User: Which surface of UPF0234 protein A3I63_09460, from unclassified Betaproteobacteria, does this 63-residue minibinder cover?

Target: MPSFDIVSQVNAQEVRNAVEQANKEIQNRFDFKGSDARIEQAELVLSVFGDDEFKLGQVLDVLRARLTKRSVDVRCLEQGAIEKISGDKVKRAVTVRTGVPQDRGKQIQKLLKDAKLKVSASIQGDAVRVAGAKKDDLQAAMQLVRKNVTDLPLQMINFRD

Starting binder: MFESPEQYVAYMRRLAEAGNRLAARAAAGDPEGRREYERFLRKYGPEYLQARRDYAEFLRRQQ

Predicted starting complex, target first:
Amino acid sequence: MPSFDIVSQVNAQEVRNAVEQANKEIQNRFDFKGSDARIEQAELVLSVFGDDEFKLGQVLDVLRARLTKRSVDVRCLEQGAIEKISGDKVKRAVTVRTGVPQDRGKQIQKLLKDAKLKVSASIQGDAVRVAGAKKDDLQAAMQLVRKNVTDLPLQMINFRD
Amino acid sequence: MFESPEQYVAYMRRLAEAGNRLAARAAAGDPEGRREYERFLRKYGPEYLQARRDYAEFLRRQQ
Repeated sequence: MPSFDIVSQVNAQEVRNAVEQANKEIQNRFDFKGSDARIEQAELVLSVFGDDEFKLGQVLDVLRARLTKRSVDVRCLEQGAIEKISGDKVKRAVTVRTGVPQDRGKQIQKLLKDAKLKVSASIQGDAVRVAGAKKDDLQAAMQLVRKNVTDLPLQMINFRD
Repeated sequence: MFESPEQYVAYMRRLAEAGNRLAARAAAGDPEGRREYERFLRKYGPEYLQARRDYAEFLRRQQ
């Protein structure tokens, strides 16, 4: 039976590269001179630092721009709360999310069922498998999902017959 | 120092927008927003006032 998978994947090497480029820009910009502004990376958790909330926002803008240049869809980012650290400086954890969350997988299942498309959708770990007898039905399912689920990056992969 | 007039304009717009958001939170009665606004003004006050004037003029010219 024809099928494909809906996933939310992130290229981890491109994230590392974007963080490196962002930190180089921060070290060279006049408006960050003398500040503790930086990004520290542990796996897919990016800790963003600034001397105040304004500078933190500037670091975040640099990060998003560098990620975008590397074709990383910044909708994968989840920002945590701003935390005060020593010297009245601030930090914020920014998590690079991967995988389709369970609640979003259920949303996709309901969306396809309510549209009465002749497809089935099953949650497969952090992905959603969509299967149907006709490729036209699969194409309609893809378009419906792309149009209605816009708050995280989705990719359609593993097309099978 | 900024490398171009465009960098300076972009920075001043970001500064005005940040200060305006904090002012709005303070006016809405958000105690944390008010404290943040006071900290912001101590550090960026004169620069923010200039940026706010330039940003208001920029918005008028877009209309």

Model: It covers a mostly helical patch where the target's aromatic F30 and F54 lie among polar and charged residues, including D31, D52 and Q58. The binder faces it with two helices and an N-terminal loop. All structures and binding effects here are computed rather than measured.

User: What does E47H do in binder helix 2?

Model: E47H is predicted to diminish binding. The glutamate has no stable target contact and the mutant cannot be placed reliably, so contacts leave the loss unexplained.

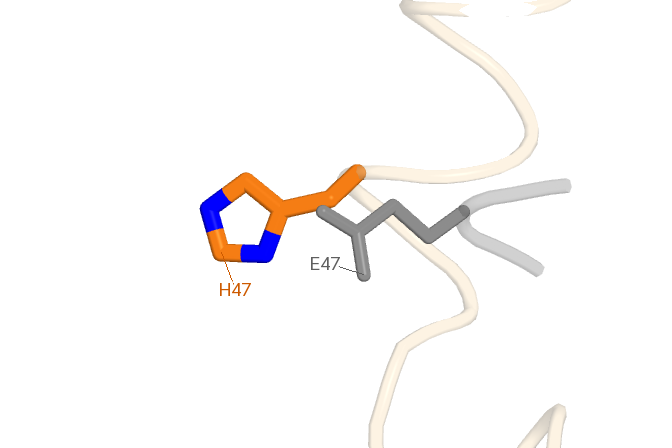
Binder replacement E47H, old side chain gray and new orange, with no target residue (blue in close-ups) near enough to draw. Here and below, any dashes link polar atoms that lie close in one sampled model; a bond that most other predictions lack is treated as absent in the text.

User: And Y44W, on the same helix?

Model: The Y44W mutant is predicted to bind far more weakly than the start. The tyrosine hydrogen-bonds to target D52 and rests against D52 and F54, whereas tryptophan leaves no dependable binding mode. Its larger ring may not reproduce that geometry.

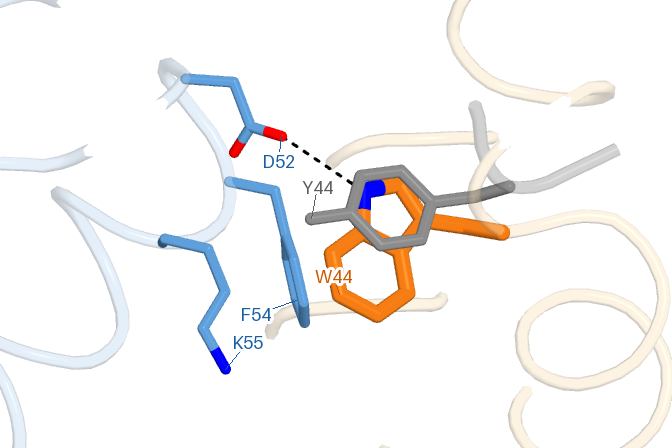
Y44W with target D52, F54 and K55.

User: What about A10R in helix 1?

Model: A10R is predicted to boost binding, making this mutant the current lead. The alanine has no lasting contact, and arginine only grazes target D61. Elsewhere, binder F2 meets target R29, and binder E3 forms a salt bridge with target R66 while nearing the like-charged E25. Binder R14 loses its contacts with target Q58 but escapes the positive R29. The benefit may therefore be indirect.

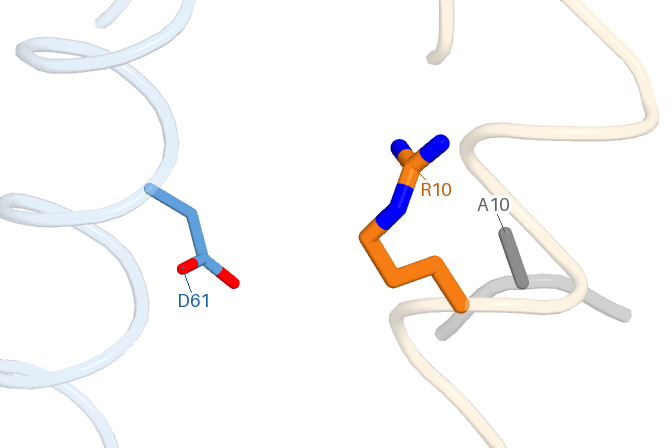
A10R with target D61.

User: How does L22K/K43R/Q50R, spanning both helices, compare?

Model: L22K/K43R/Q50R is predicted to bind more weakly than the current lead. Binder R43 keeps the lysine's salt bridge to target D52 and adds packing there, while positions 22 and 50 engage nothing on the target before or after. The contacts reveal no culprit.

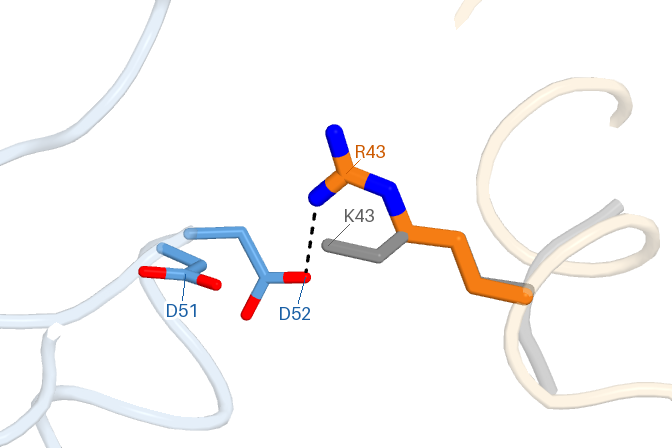
K43R with target D51 and D52.

User: And Q50R alone?

Model: Q50R leaves predicted binding about the same, and the current lead stays. Neither side chain holds a target contact. This suggests that the triple mutant's loss involves L22K, K43R or the combination.

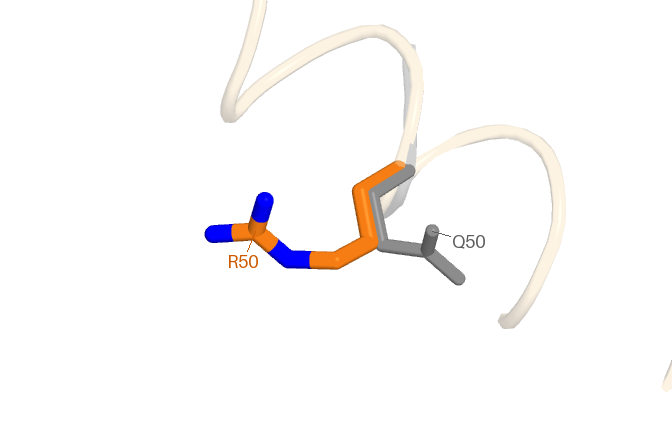
Q50R, with no target residue near enough to draw.

User: What happens with Y44K?

Model: Y44K is predicted to diminish binding sharply. In the current lead, the tyrosine hydrogen-bonds to target D52 and lies against D52, F54 and K55. With lysine, the binder's placement becomes uncertain. Lysine could pair with an aspartate, but probably cannot stand in for a rigid ring tipped with a hydroxyl.

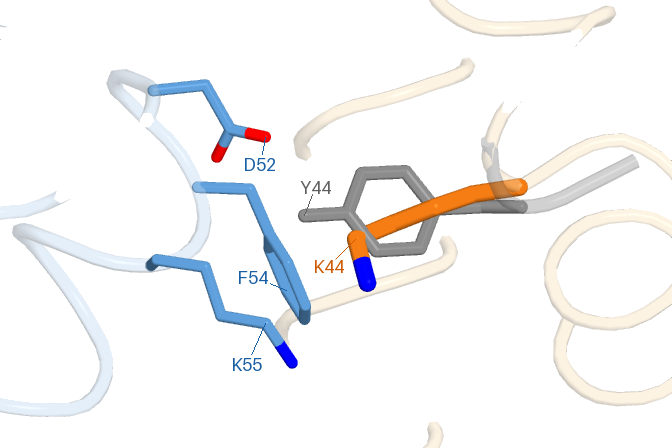
Y44K laid onto the current lead's pose, with target D52, F54 and K55.

User: What about Q7K/R14W/Y44W?

Model: Q7K/R14W/Y44W is predicted to bind much more weakly, and no reliable complex emerges. In helix 1, it replaces Q7, which hydrogen-bonds to target E25, and R14, which forms a salt bridge with target D61. Y44W is already damaging alone in the starting design, so the other two cannot be judged.

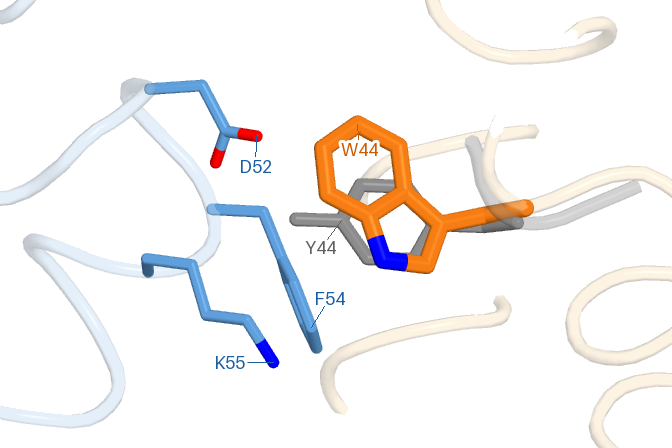
Y44W from the triple mutant, laid onto the current lead's pose, with target D52, F54 and K55.

User: And M1L/Q7A/Y11P?

Model: M1L/Q7A/Y11P is predicted to diminish binding greatly. Beforehand, binder M1 in the loop brushes target N28, R29 and F30, binder Q7 bonds to target E25, and binder Y11 leans on target D31, F54 and Q58. The mutant has no trustworthy placement. Proline removes an aromatic ring and may distort helix 1, though its effect is not isolated.

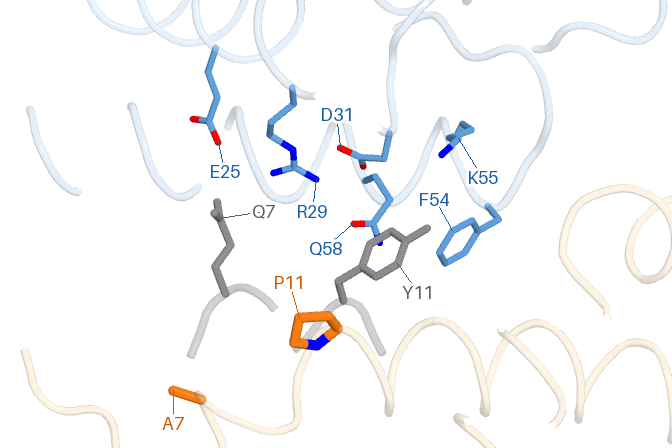
Y11P and Q7A laid onto the current lead's pose, with target E25, R29, D31, F54, K55 and Q58.

User: What does Y44F do?

Model: With Y44F, the binder is predicted to bind far more weakly. Phenylalanine lacks only the hydroxyl, yet the complex becomes uncertain. Together with the tryptophan and lysine results, this suggests that the position needs both the ring and a well-placed hydrogen bond to target D52.

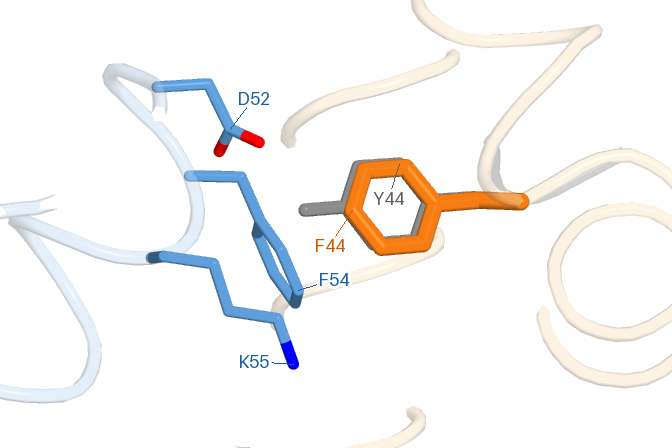
Y44F with target D52, F54 and K55.

User: How about E3S in the loop?

Model: E3S makes little difference to predicted binding and is not kept. Serine gives up salt bridges to target R66 and K69 but also removes a negative charge near target E25. These effects may cancel.

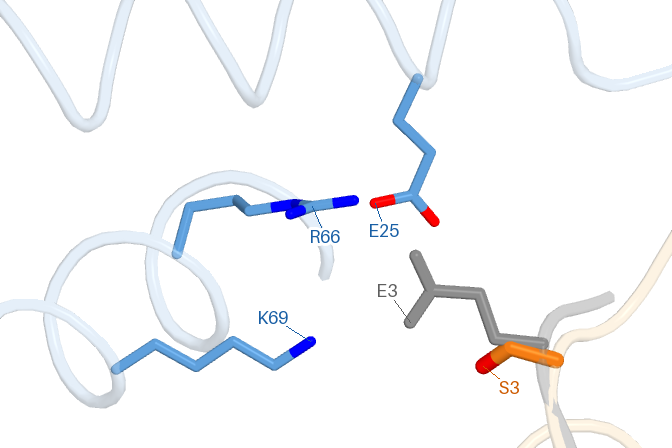
E3S with target E25, R66 and K69.

User: And F2M next door?

Model: F2M is predicted to diminish binding. Phenylalanine sits against target R29, while methionine only skims R29 and D31. A flat ring probably offers arginine a better packing surface.

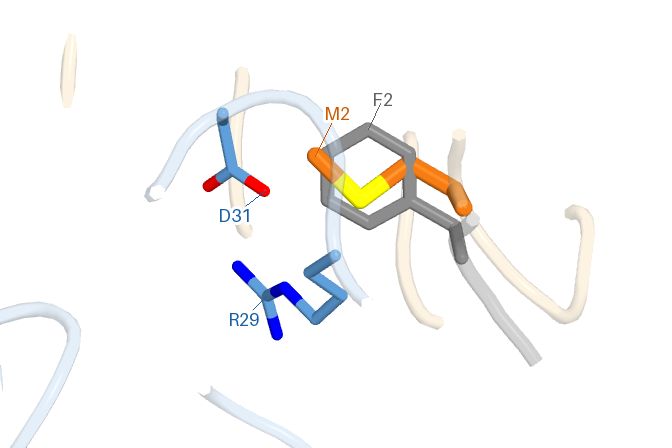
F2M with target R29 and D31.

User: What about A51G in helix 2?

Model: The A51G mutant is predicted to bind more weakly. Neither residue has a persistent target contact to explain this. Glycine's flexibility might destabilize the helix.

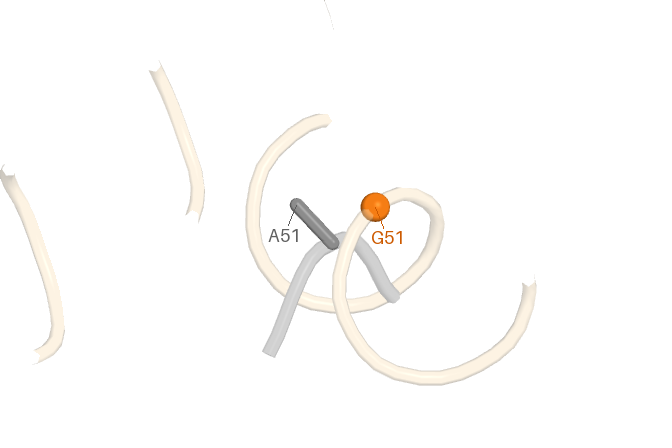
A51G, with no target residue near enough to draw.

User: How does L15R in helix 1 fare?

Model: L15R is predicted to diminish binding severely. Leucine nestles against target F54, and arginine leaves the binder without a convincing position. A charge is probably costly beside that hydrophobic ring.

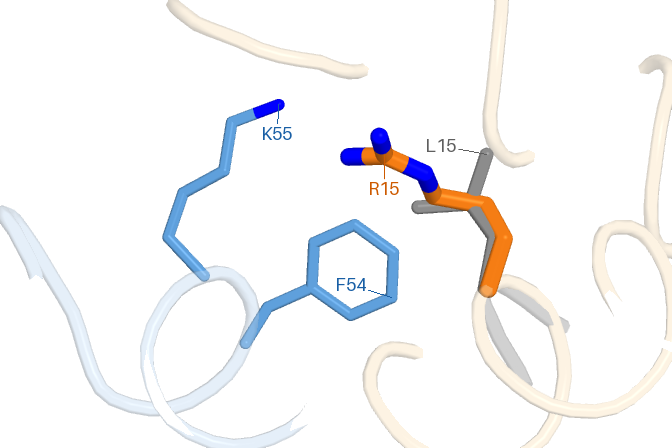
L15R laid onto the current lead's pose, with target F54 and K55.

User: And L15Q?

Model: L15Q is also predicted to bind far more weakly. Leucine's contact with target F54 again gives way to an uncertain complex. Glutamine is neutral, so the shared problem seems to be polarity rather than charge alone.

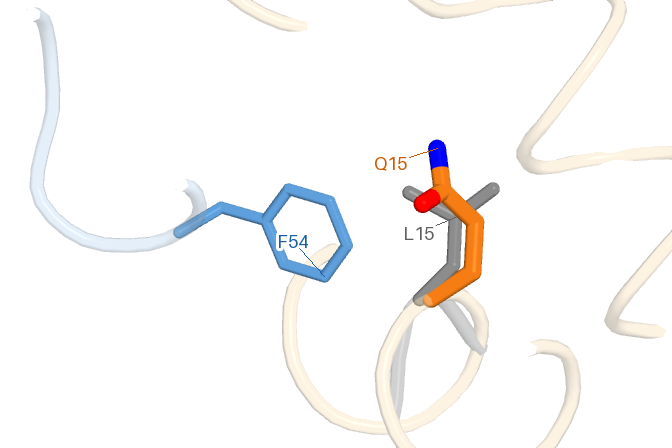
L15Q laid onto the current lead's pose, with target F54.

User: What does R10A/L15F/Q50R do?

Model: R10A/L15F/Q50R is predicted to bind more tightly and becomes the current lead. Binder F15 meets target F54 as leucine does, the restored A10 grazes target D61 like the arginine, and position 50 remains unengaged. Binder R14 gains packing against target F54 and G57 and a hydrogen bond to the G57 backbone, while binder Y11 loses target F54 and Q58. Ring-to-ring packing at position 15 is a plausible cause, but no mutant isolates L15F.

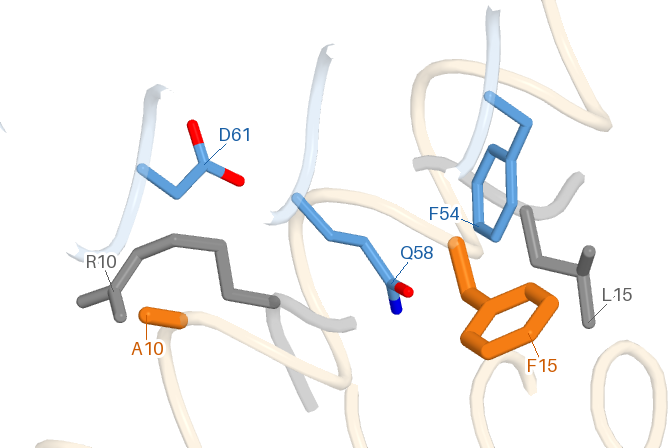
L15F and R10A with target F54, Q58 and D61.

User: What about G19F in helix 1?

Model: G19F is predicted to boost binding and joins the current lead. Neither residue steadily touches the target. However, binder Y11 and R14 now reach target Q58 and binder E47 meets target F30, while binder E3 loses its salt bridge to target R66. Replacing glycine may steady the helix or adjust how the two helices pack.

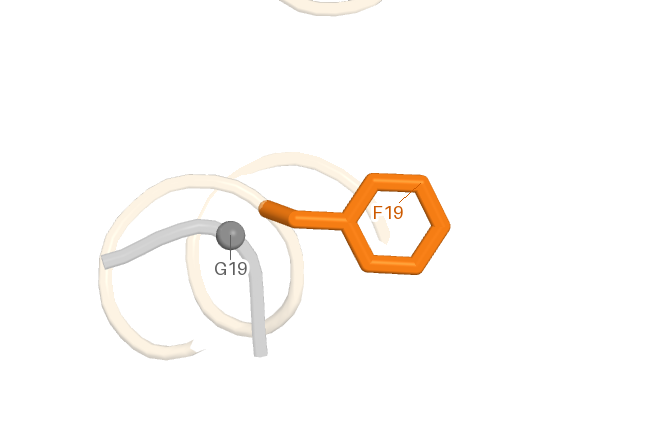
G19F, with no target residue near enough to draw.

User: And F15W?

Model: With F15W, predicted binding is essentially unchanged, so phenylalanine stays. Both rings lie against target F54, and the mutant adds packing between binder A51 and target F30. Position 15 apparently has room for a larger aromatic.

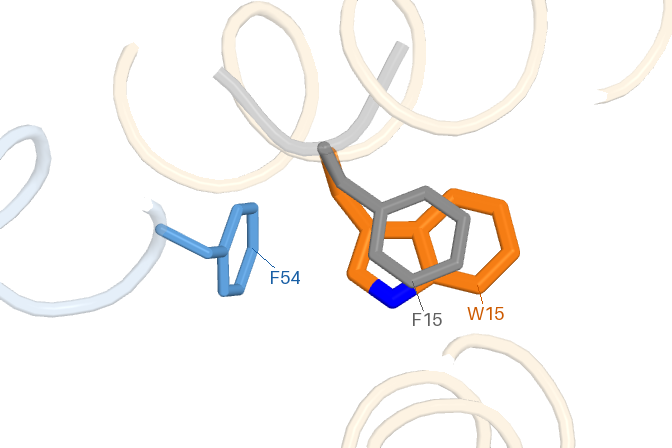
F15W with target F54.

User: How does A51Q compare?

Model: A51Q is predicted to diminish binding. Alanine lightly touches target F30, whereas glutamine holds no contact. Among other shifts, binder Q7 and Y11 lose packing against target E25 and Q58, respectively, although binder F2 gains target R29. Given the glycine result, this position may favor a small, helix-forming residue.

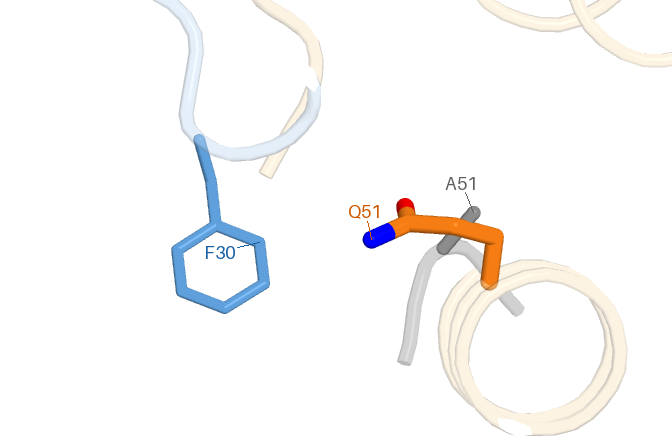
A51Q with target F30.

User: Which design is best overall, and what does this target want from a binder?

Model: The best carries L15F/G19F/Q50R, with A10R reverted, and is predicted to bind far more tightly than the start, through a confidently modelled interface.

Final binder: MFESPEQYVAYMRRFAEAFNRLAARAAAGDPEGRREYERFLRKYGPEYLRARRDYAEFLRRQQ

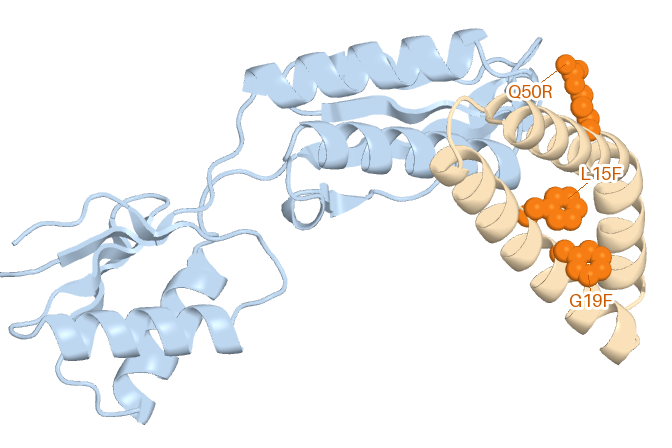
The final complex, target pale blue and binder pale orange, with side chains that differ from the start as orange spheres.

The predictions favor surrounding target F54 with nonpolar surface from binder F15, A18, F40 and Y44. Position 15 accepts leucine, phenylalanine or tryptophan. Position 44 prefers tyrosine to every alternative tried, probably because it also hydrogen-bonds to target D52.

Around that center, the modelled interface pairs binder K43, R14 and E47 with the opposite charges of target D52, D61 and K55, respectively, and binder Q7 hydrogen-bonds to target E25. Binder Y11 covers target D31 and Q58, while binder F2, E47 and R50 gather around target F30. Several of these roles are never tested singly.

The predictions also favor phenylalanine at binder positions 2 and 19 and alanine at 51. They argue against polar residues at 15, histidine at 47, glycine or glutamine at 51, and replacing Y44.